User: The target is an ArnR1-like winged helix-turn-helix domain-containing protein from Myxococcota: MNGFADTQALPLLRLIVELRDADIPSNAVYLAAVSEYDHDAIDACLALLEAEQLICWSARGEQWTPTLRGLAIALNLPSFELGKPSFASSSSVKVA

The starting binder is a nanobody: QVQLVESGGGLVQAEGSLRLSCLVSGDIPIILNMGWYRQAPGKQREFVARITYFERITYADSVRGRFTISKDNSKKTLYLQMGSLQPEDTAVYYCRLNSPDEYWGQGTQVTVSS

Predicted complex (target, then binder):
């Protein structure tokens, strides 16, 4: 757990729980859309959360699901602001 | 077809205020994230403010305390109330939305004169 203090992993765990509670898919695409975190950062955080057995992949639902341990941790997290977008200035920005 | 239409930009004197609006039109299954970005001449586009589906708000440090983001879900409209404006706030301001697809408005010019 020591590495989590310096990453976006715990905020992402909280988002996974929130997306599921809202019946919104909790996959990497939706996590990126809500958070505006870089996809590589999200993938790294998901890998950490999975390795710590805080989330698992639901093949049936095609999304991440918190484990009981992950849910307990997420429910005890303090309120926090999402960080500023890490890589909001994407080269694929479209102007409508 | 989804469109974001900004309005409310213009010329204002330093220490003045402006309110930007962004109207979302078209069919969007869900709005996950909405925000404001700005781009001054010769600079990269930068983040200003964001509000998520879960109502979490984030501001850039340069505008915190002076700008307020809000939304009206019934009108499908995002707002940016800008106060205590300074010449360095001069930029084109862009509305942005994720659904999860990303959409941007055309931008509205804000010019702050001394």
């Amino acid at each position: 757990m020591n590495g989590f203090a310096d990453t976006q992993a715990l905020p992402l765990l909280r988002l996974i729980v929130e997306l599921r509670d809202a019946d919104i898919p909790s996959n990497a695409v939706y996590l990126a859309a809500v958070s505006e975190y870089d996809h590589d950062a999200i993938d790294a955080c998901l890998a950490l959360l999975e390795a710590e057995q805080l989330i698992c992949w639901s093949a049936r639902g095609e999304q991440w699901t918190p484990t009981l341990r992950g849910l307990a941790i997420a429910l005890n997290l303090p309120s926090f602001e999402l960080g500023k977008p890490s890589f909001a200035s994407s080269s694929s920005v479209k102007v409508a | 077809q989804v469109q974001l239409v900004e309005s409310g930009g213009g010329l204002v004197q330093a220490e003045g205020s402006l309110r930007l609006s962004c109207l979302v039109s078209g069919d969007i299954p869900i709005i996950l994230n909405m925000g404001w970005y700005r781009q001054a001449p010769g600079k990269q586009r930068e983040f200003v403010a964001r509000i998520t589906y879960f109502e979490r708000i984030t501001y850039a440090d340069s505008v915190r305390g002076r700008f307020t983001i809000s939304k009206d879900n019934s009108k499908k409209t995002l707002y940016l109330q800008m106060g205590s404006l300074q010449p360095e706030d001069t930029a084109v301001y862009y509305c942005r939305l994720n659904s999860p697809d990303e959409y941007w408005g055309q931008g509205t010019q804000v010019t702050v004169s001394s």

Where does it sit?

Model: It covers a mostly nonpolar target patch around L19, A22, I24, Y30, A33 and V34, along with the acidic E18 and E36 and the loop from S79 to P85. Numbering is sequential along each chain, not an antibody scheme. All structures and outcomes here are predicted, and none is measured.

User: What do I30R, N33L and T58F do to the binder?

Model: Computed binding drops sharply. Originally I30 rests against target I24, while N33 and T58 hydrogen-bond to the backbone of target V34 and L82, respectively. Leucine and phenylalanine side chains cannot form such bonds, but the variant has no reliable pose to confirm a cause.

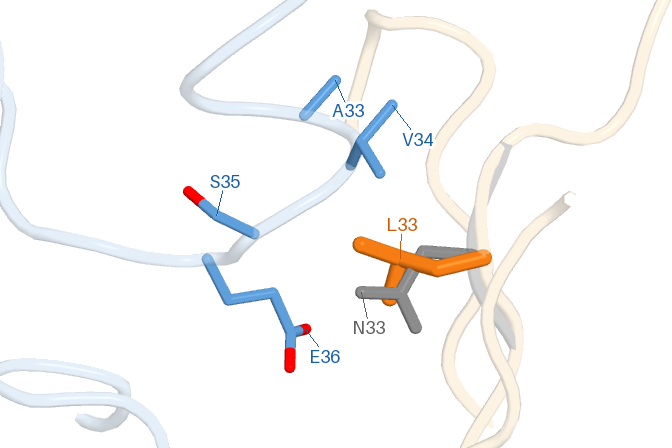
N33L overlaid on the earlier pose near target V34 and E36, with the old side chain gray, the new one orange and target residues blue. Only one of the repeated predictions is pictured each time, with dashes for its possible hydrogen bonds; a bond that most other predictions lack is treated as absent in the text.

User: Back on the starting design, what about R50Y, T52L and I57F?

Model: This step underperforms badly in silico. R50 forms a salt bridge with target E36 and bonds to the backbone of target S35 and G83; T52 touches target V34, and I57 grazes target E81. The new placement is uncertain, but losing the positive charge plausibly hurts.

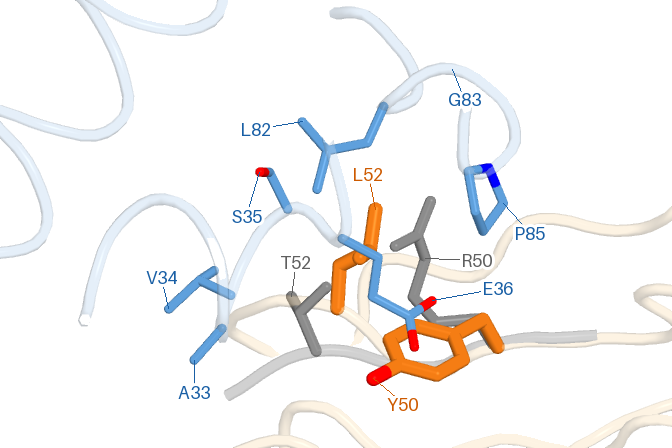
R50Y and T52L overlaid on the earlier pose near target V34, E36 and G83.

User: And N33R, R50T and F54I?

Model: They are predicted to weaken binding greatly, and the new contacts are unresolved. An arginine at 33 apparently cannot offset losing both R50 and the F54 ring, which nestles among target L15, E18, L19, A22 and V34.

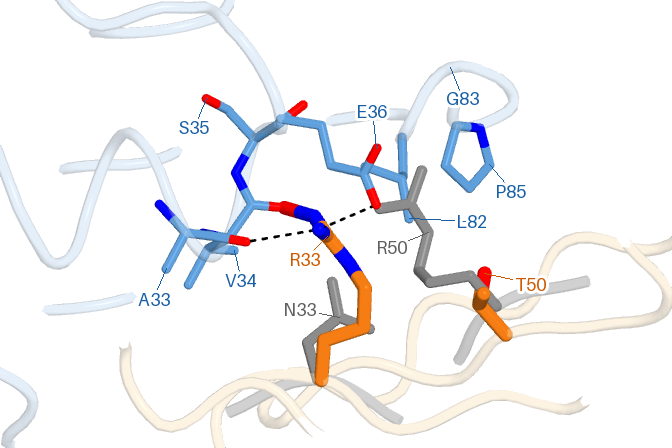
N33R and R50T beside target V34, S35 and E36.

User: How do L32V and R56M fare?

Model: The modelled interface deteriorates severely, leaving no dependable pose. Valine may be too short to replace L32 against target I24, Y30, A33 and V34, and methionine cannot keep R56's salt bridge to target E18.

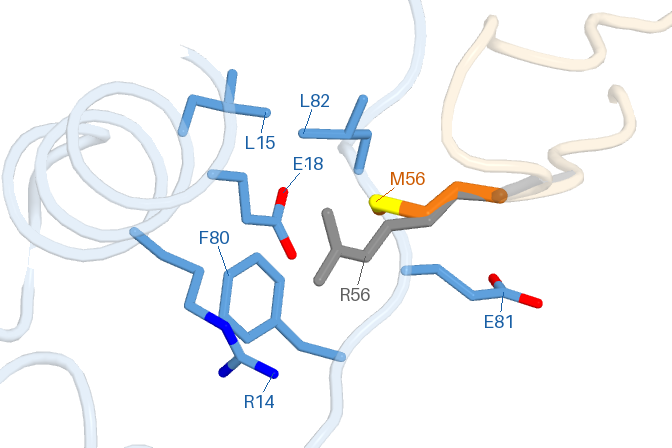
R56M overlaid on the earlier pose near target R14 and E18.

User: What about N33S, F54H and R56F?

Model: The set is computed to be highly unfavorable. With the geometry uncertain, possible costs are a shorter reach toward target V34, a more polar ring beside target L19, and no charge to meet target E18.

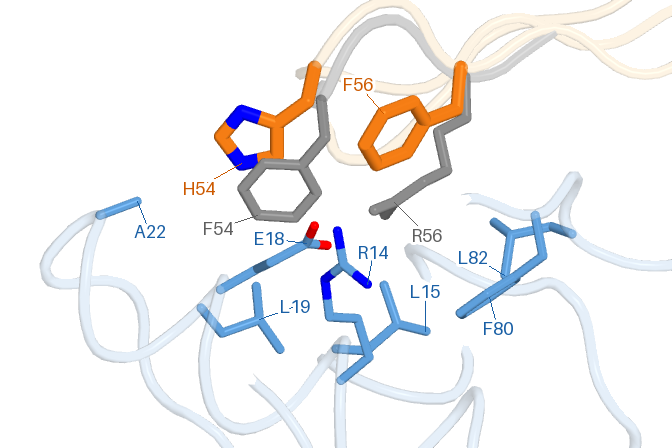
F54H and R56F overlaid on the earlier pose near target E18 and L19.

User: What follows from E55G, T58S and N98E?

Model: Computed binding falls steeply, and the binder cannot be placed with confidence. E55 has no lasting target contact, whereas T58 and N98 bond to the backbone of target L82 and A33, making them likelier causes.

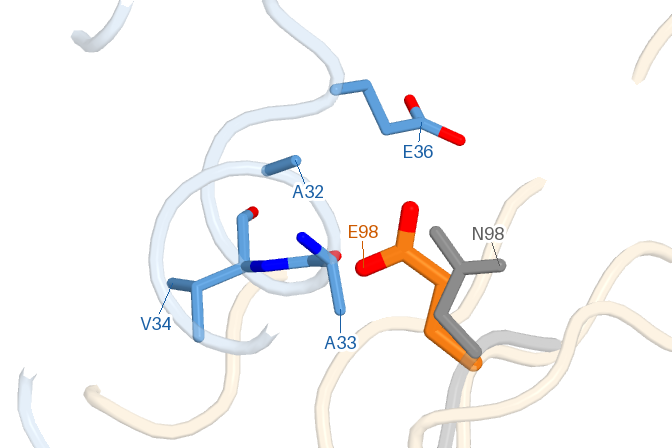
N98E overlaid on the earlier pose near target A33 and E36.

User: And I28V, T52I and N98K?

Model: Predicted binding is about unchanged, so the start remains the running best. Position 28 stays out of steady contact, and I52 adds target L82 to its contact with target V34. K98 still touches target A33 but loses the hydrogen bond, and R96 loses packing against target E36. Gains and losses may cancel.

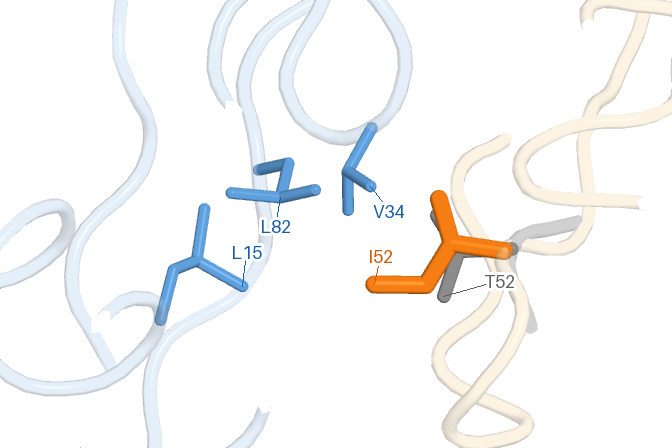
T52I beside target L15, V34 and L82.

User: What if T58S and N98E come without E55G?

Model: The pair also underperforms heavily in silico, so the drop does not require E55G. No trustworthy pose emerges. Serine lacks threonine's methyl near target K84, while glutamate cannot donate a hydrogen bond to target A33 and may repel target E36.

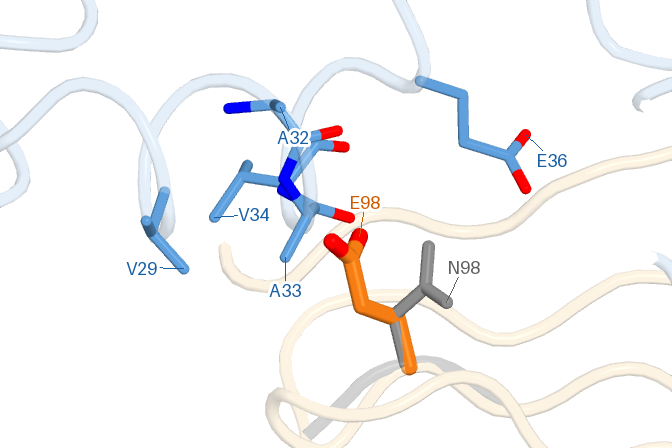
N98E overlaid on the earlier pose near target A32, A33 and E36.

User: How about F54Y with R96S?

Model: They are predicted to weaken binding substantially. Serine cannot reproduce R96's salt bridge to target E36, and tyrosine brings a hydroxyl to a largely nonpolar patch. Without a settled pose, either could be responsible.

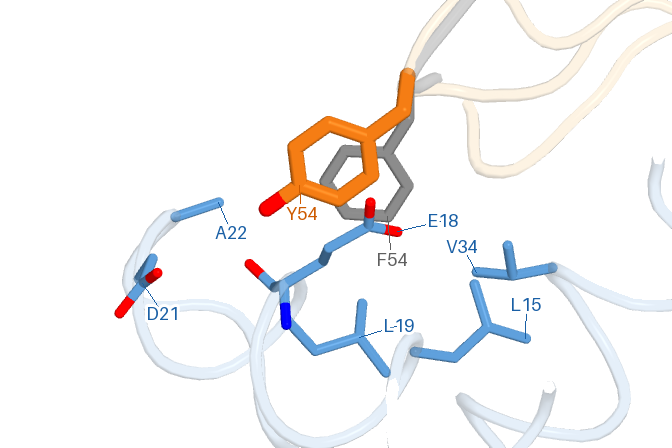
F54Y overlaid on the earlier pose near target L19 and A22.

User: What do N33H and R56Q do?

Model: Computed binding holds roughly level, and neither is kept. H33 bonds to the backbone of target A33 as well as V34. Q56 gives up attraction to target E18, escapes the like charge of target R14, and bonds to target L82's backbone. Elsewhere, losses include Y37's bond to target E36 and R64's salt bridge to target E81, perhaps balancing the gains.

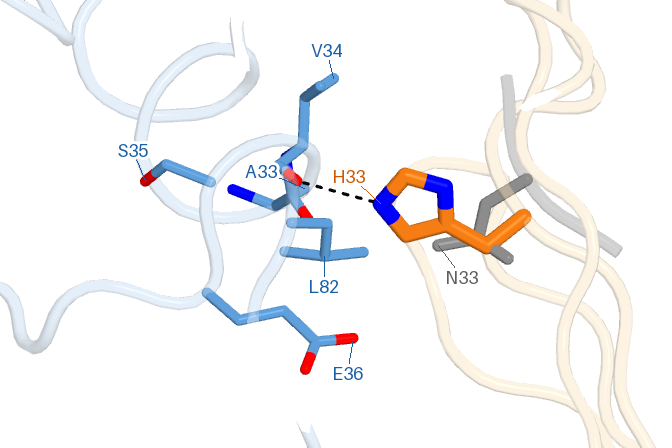
N33H beside target A33, V34 and L82.

User: And I57V with E102A?

Model: The modelled interface deteriorates sharply, with no clear placement. I57 only brushes target E81, and E102 target S92 to K94, so the contacts do not explain this result.

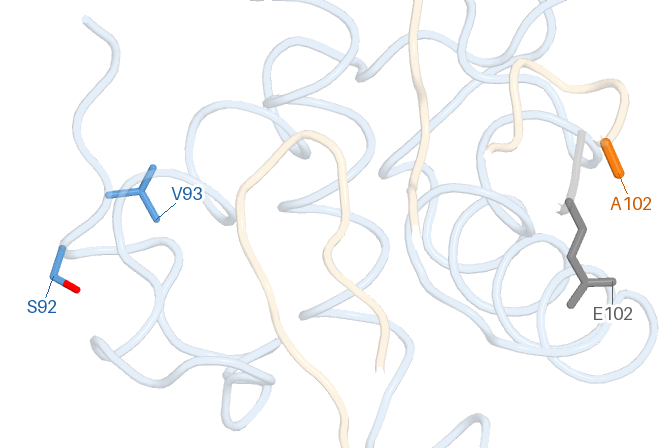
E102A beside target S92 and V93.

User: What happens with R50G, Y53R and F54Y?

Model: This step is computed to be strongly unfavorable. Glycine removes the side chain that reaches target E36, S35 and G83, and arginine replaces a ring lying against target I24. Either may hurt, as may the hydroxyl at 54, though the new contacts are unknown.

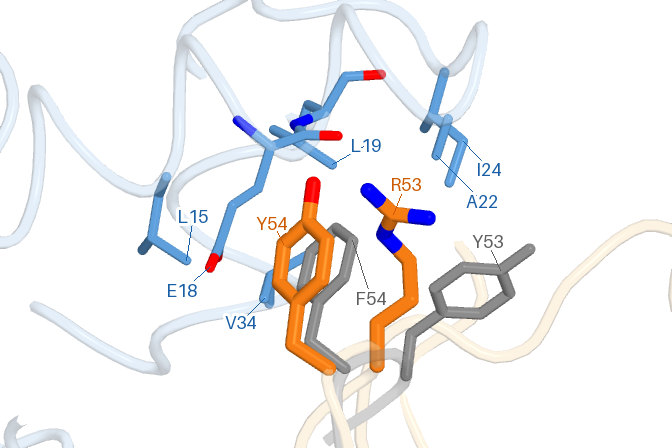
F54Y and Y53R overlaid on the earlier pose near target L19, A22 and I24.

User: How do N33Y, N98Q and E102M compare?

Model: Computed binding goes far down, and the pose is unreliable. The short amides N33 and N98 bond to the backbone of target V34 and A33, and their larger replacements may fit poorly together. E102 has little contact to lose.

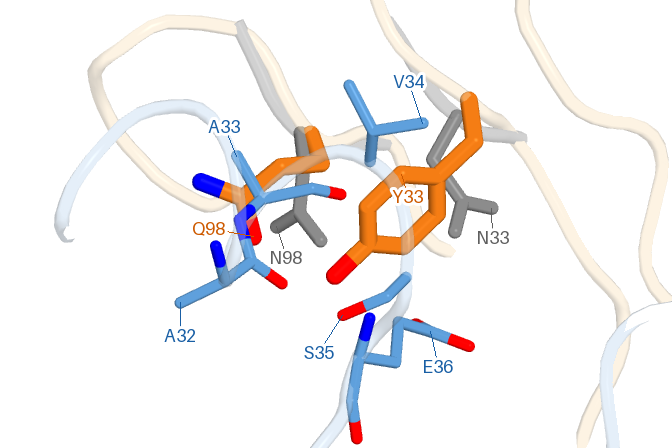
N33Y and N98Q overlaid on the earlier pose near target A33 and V34.

User: What about N33L with E102Y?

Model: This pair outperforms the start in silico and becomes the running best. Where E102 hardly reaches the target, Y102 lies against target A33 and bonds to target A32's backbone. L33 loses the bond to target V34 but still touches target E36. R56 gains contact with target F80, while T58 loses its backbone bond. The tyrosine may outweigh the losses, but neither mutation is tested alone.

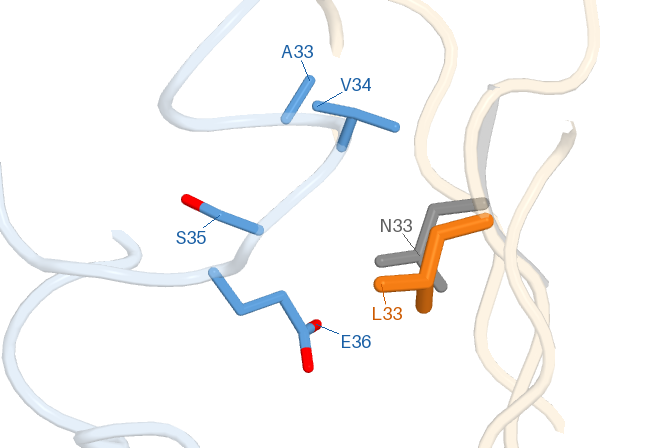
N33L beside target V34 and E36.

User: On that design, what do I30R and T52N do?

Model: They make little difference to predicted binding and are not carried forward. R30 touches target I24 as isoleucine does, and N52 turns a glancing contact with target V34 into packing and a backbone hydrogen bond. The pose shifts, however, parting F47 from target K84 and R56 from target F80, which may offset the gain.

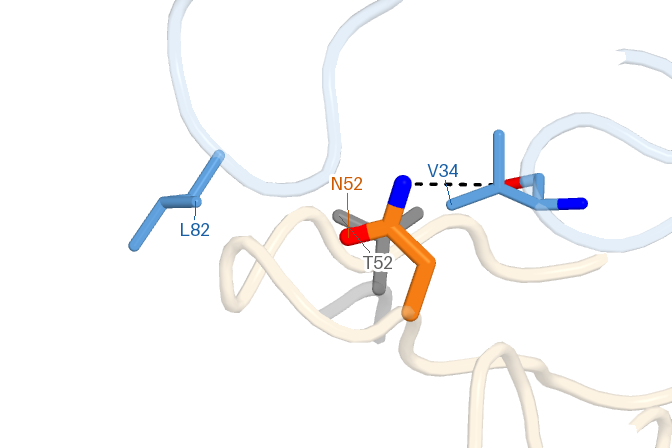
T52N beside target V34 and L82.

User: And M34A, T52N and T58F?

Model: The modelled interface improves, and all three join the running best. T58 only skims the target loop by now, whereas F58 lies across target L82, G83 and K84. N52 and L33 settle against target L82, and binder position 34 has no steady contact before or after. Broader loop packing plausibly outweighs the lost bonds from Y37 to target E36 and R50 to target S35, though no single mutation can be credited.

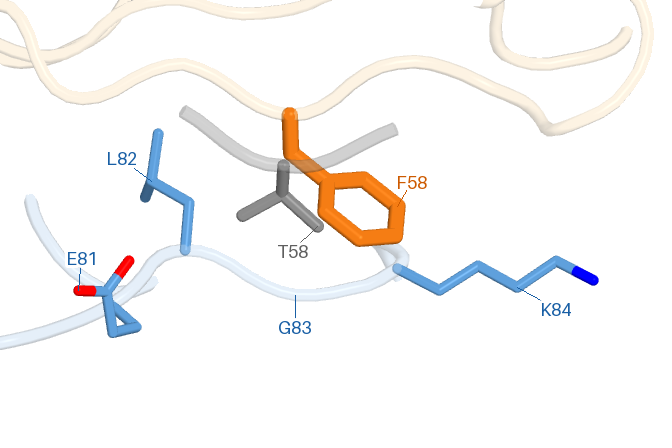
T58F beside target L82, G83 and K84.

User: From there, what about N52M and F58I?

Model: They are predicted to weaken binding greatly, so the running best stands. No firm pose results. Branched isoleucine may cover target L82 to K84 less well than a flat ring, and methionine may crowd the spot where N52 meets target L82.

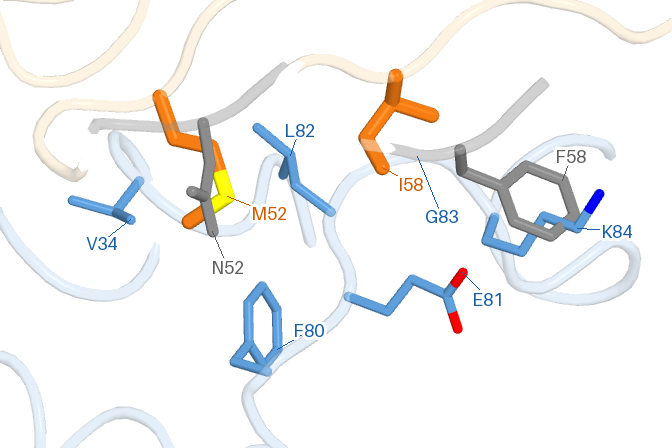
F58I and N52M beside target V34, L82 and K84.

User: Which design comes out best overall?

Model: The one carrying N33L, M34A, T52N, T58F and E102Y far outperforms the start in silico, with a moderately confident interface: QVQLVESGGGLVQAEGSLRLSCLVSGDIPIILLAGWYRQAPGKQREFVARINYFERIFYADSVRGRFTISKDNSKKTLYLQMGSLQPEDTAVYYCRLNSPDYYWGQGTQVTVSS

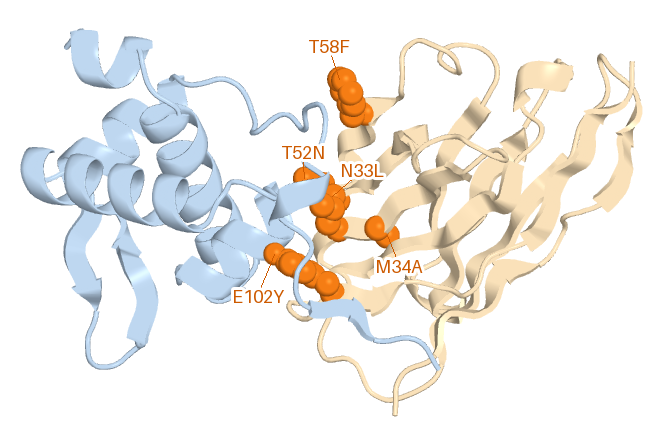
The whole final complex, with the target pale blue, the binder pale orange and side chains that differ from the start as orange spheres.

User: What does this target want from a binder?

Model: The predictions favor hydrophobic packing flanked by positive charge. Binder I30, L32 and Y53 gather around target I24, F54 covers target L19 and A22, and P100 meets target V29 and Y30. Arginines at 50 and 96 pair with target E36. R56 pairs with target E18, although glutamine is tolerated there alongside H33.

Both predicted gains include a new aromatic ring where contact is faint: Y102 against target A33, and F58 along the target loop, with L33 and N52 also meeting target L82.

The predictions disfavor combinations that remove R50 or R96, replace F54, shorten L32, put glutamate at 98, or pair M52 with I58. These warnings rest on grouped mutations, and context matters: N33L and T58F feature in a steep computed loss as well as in the best design.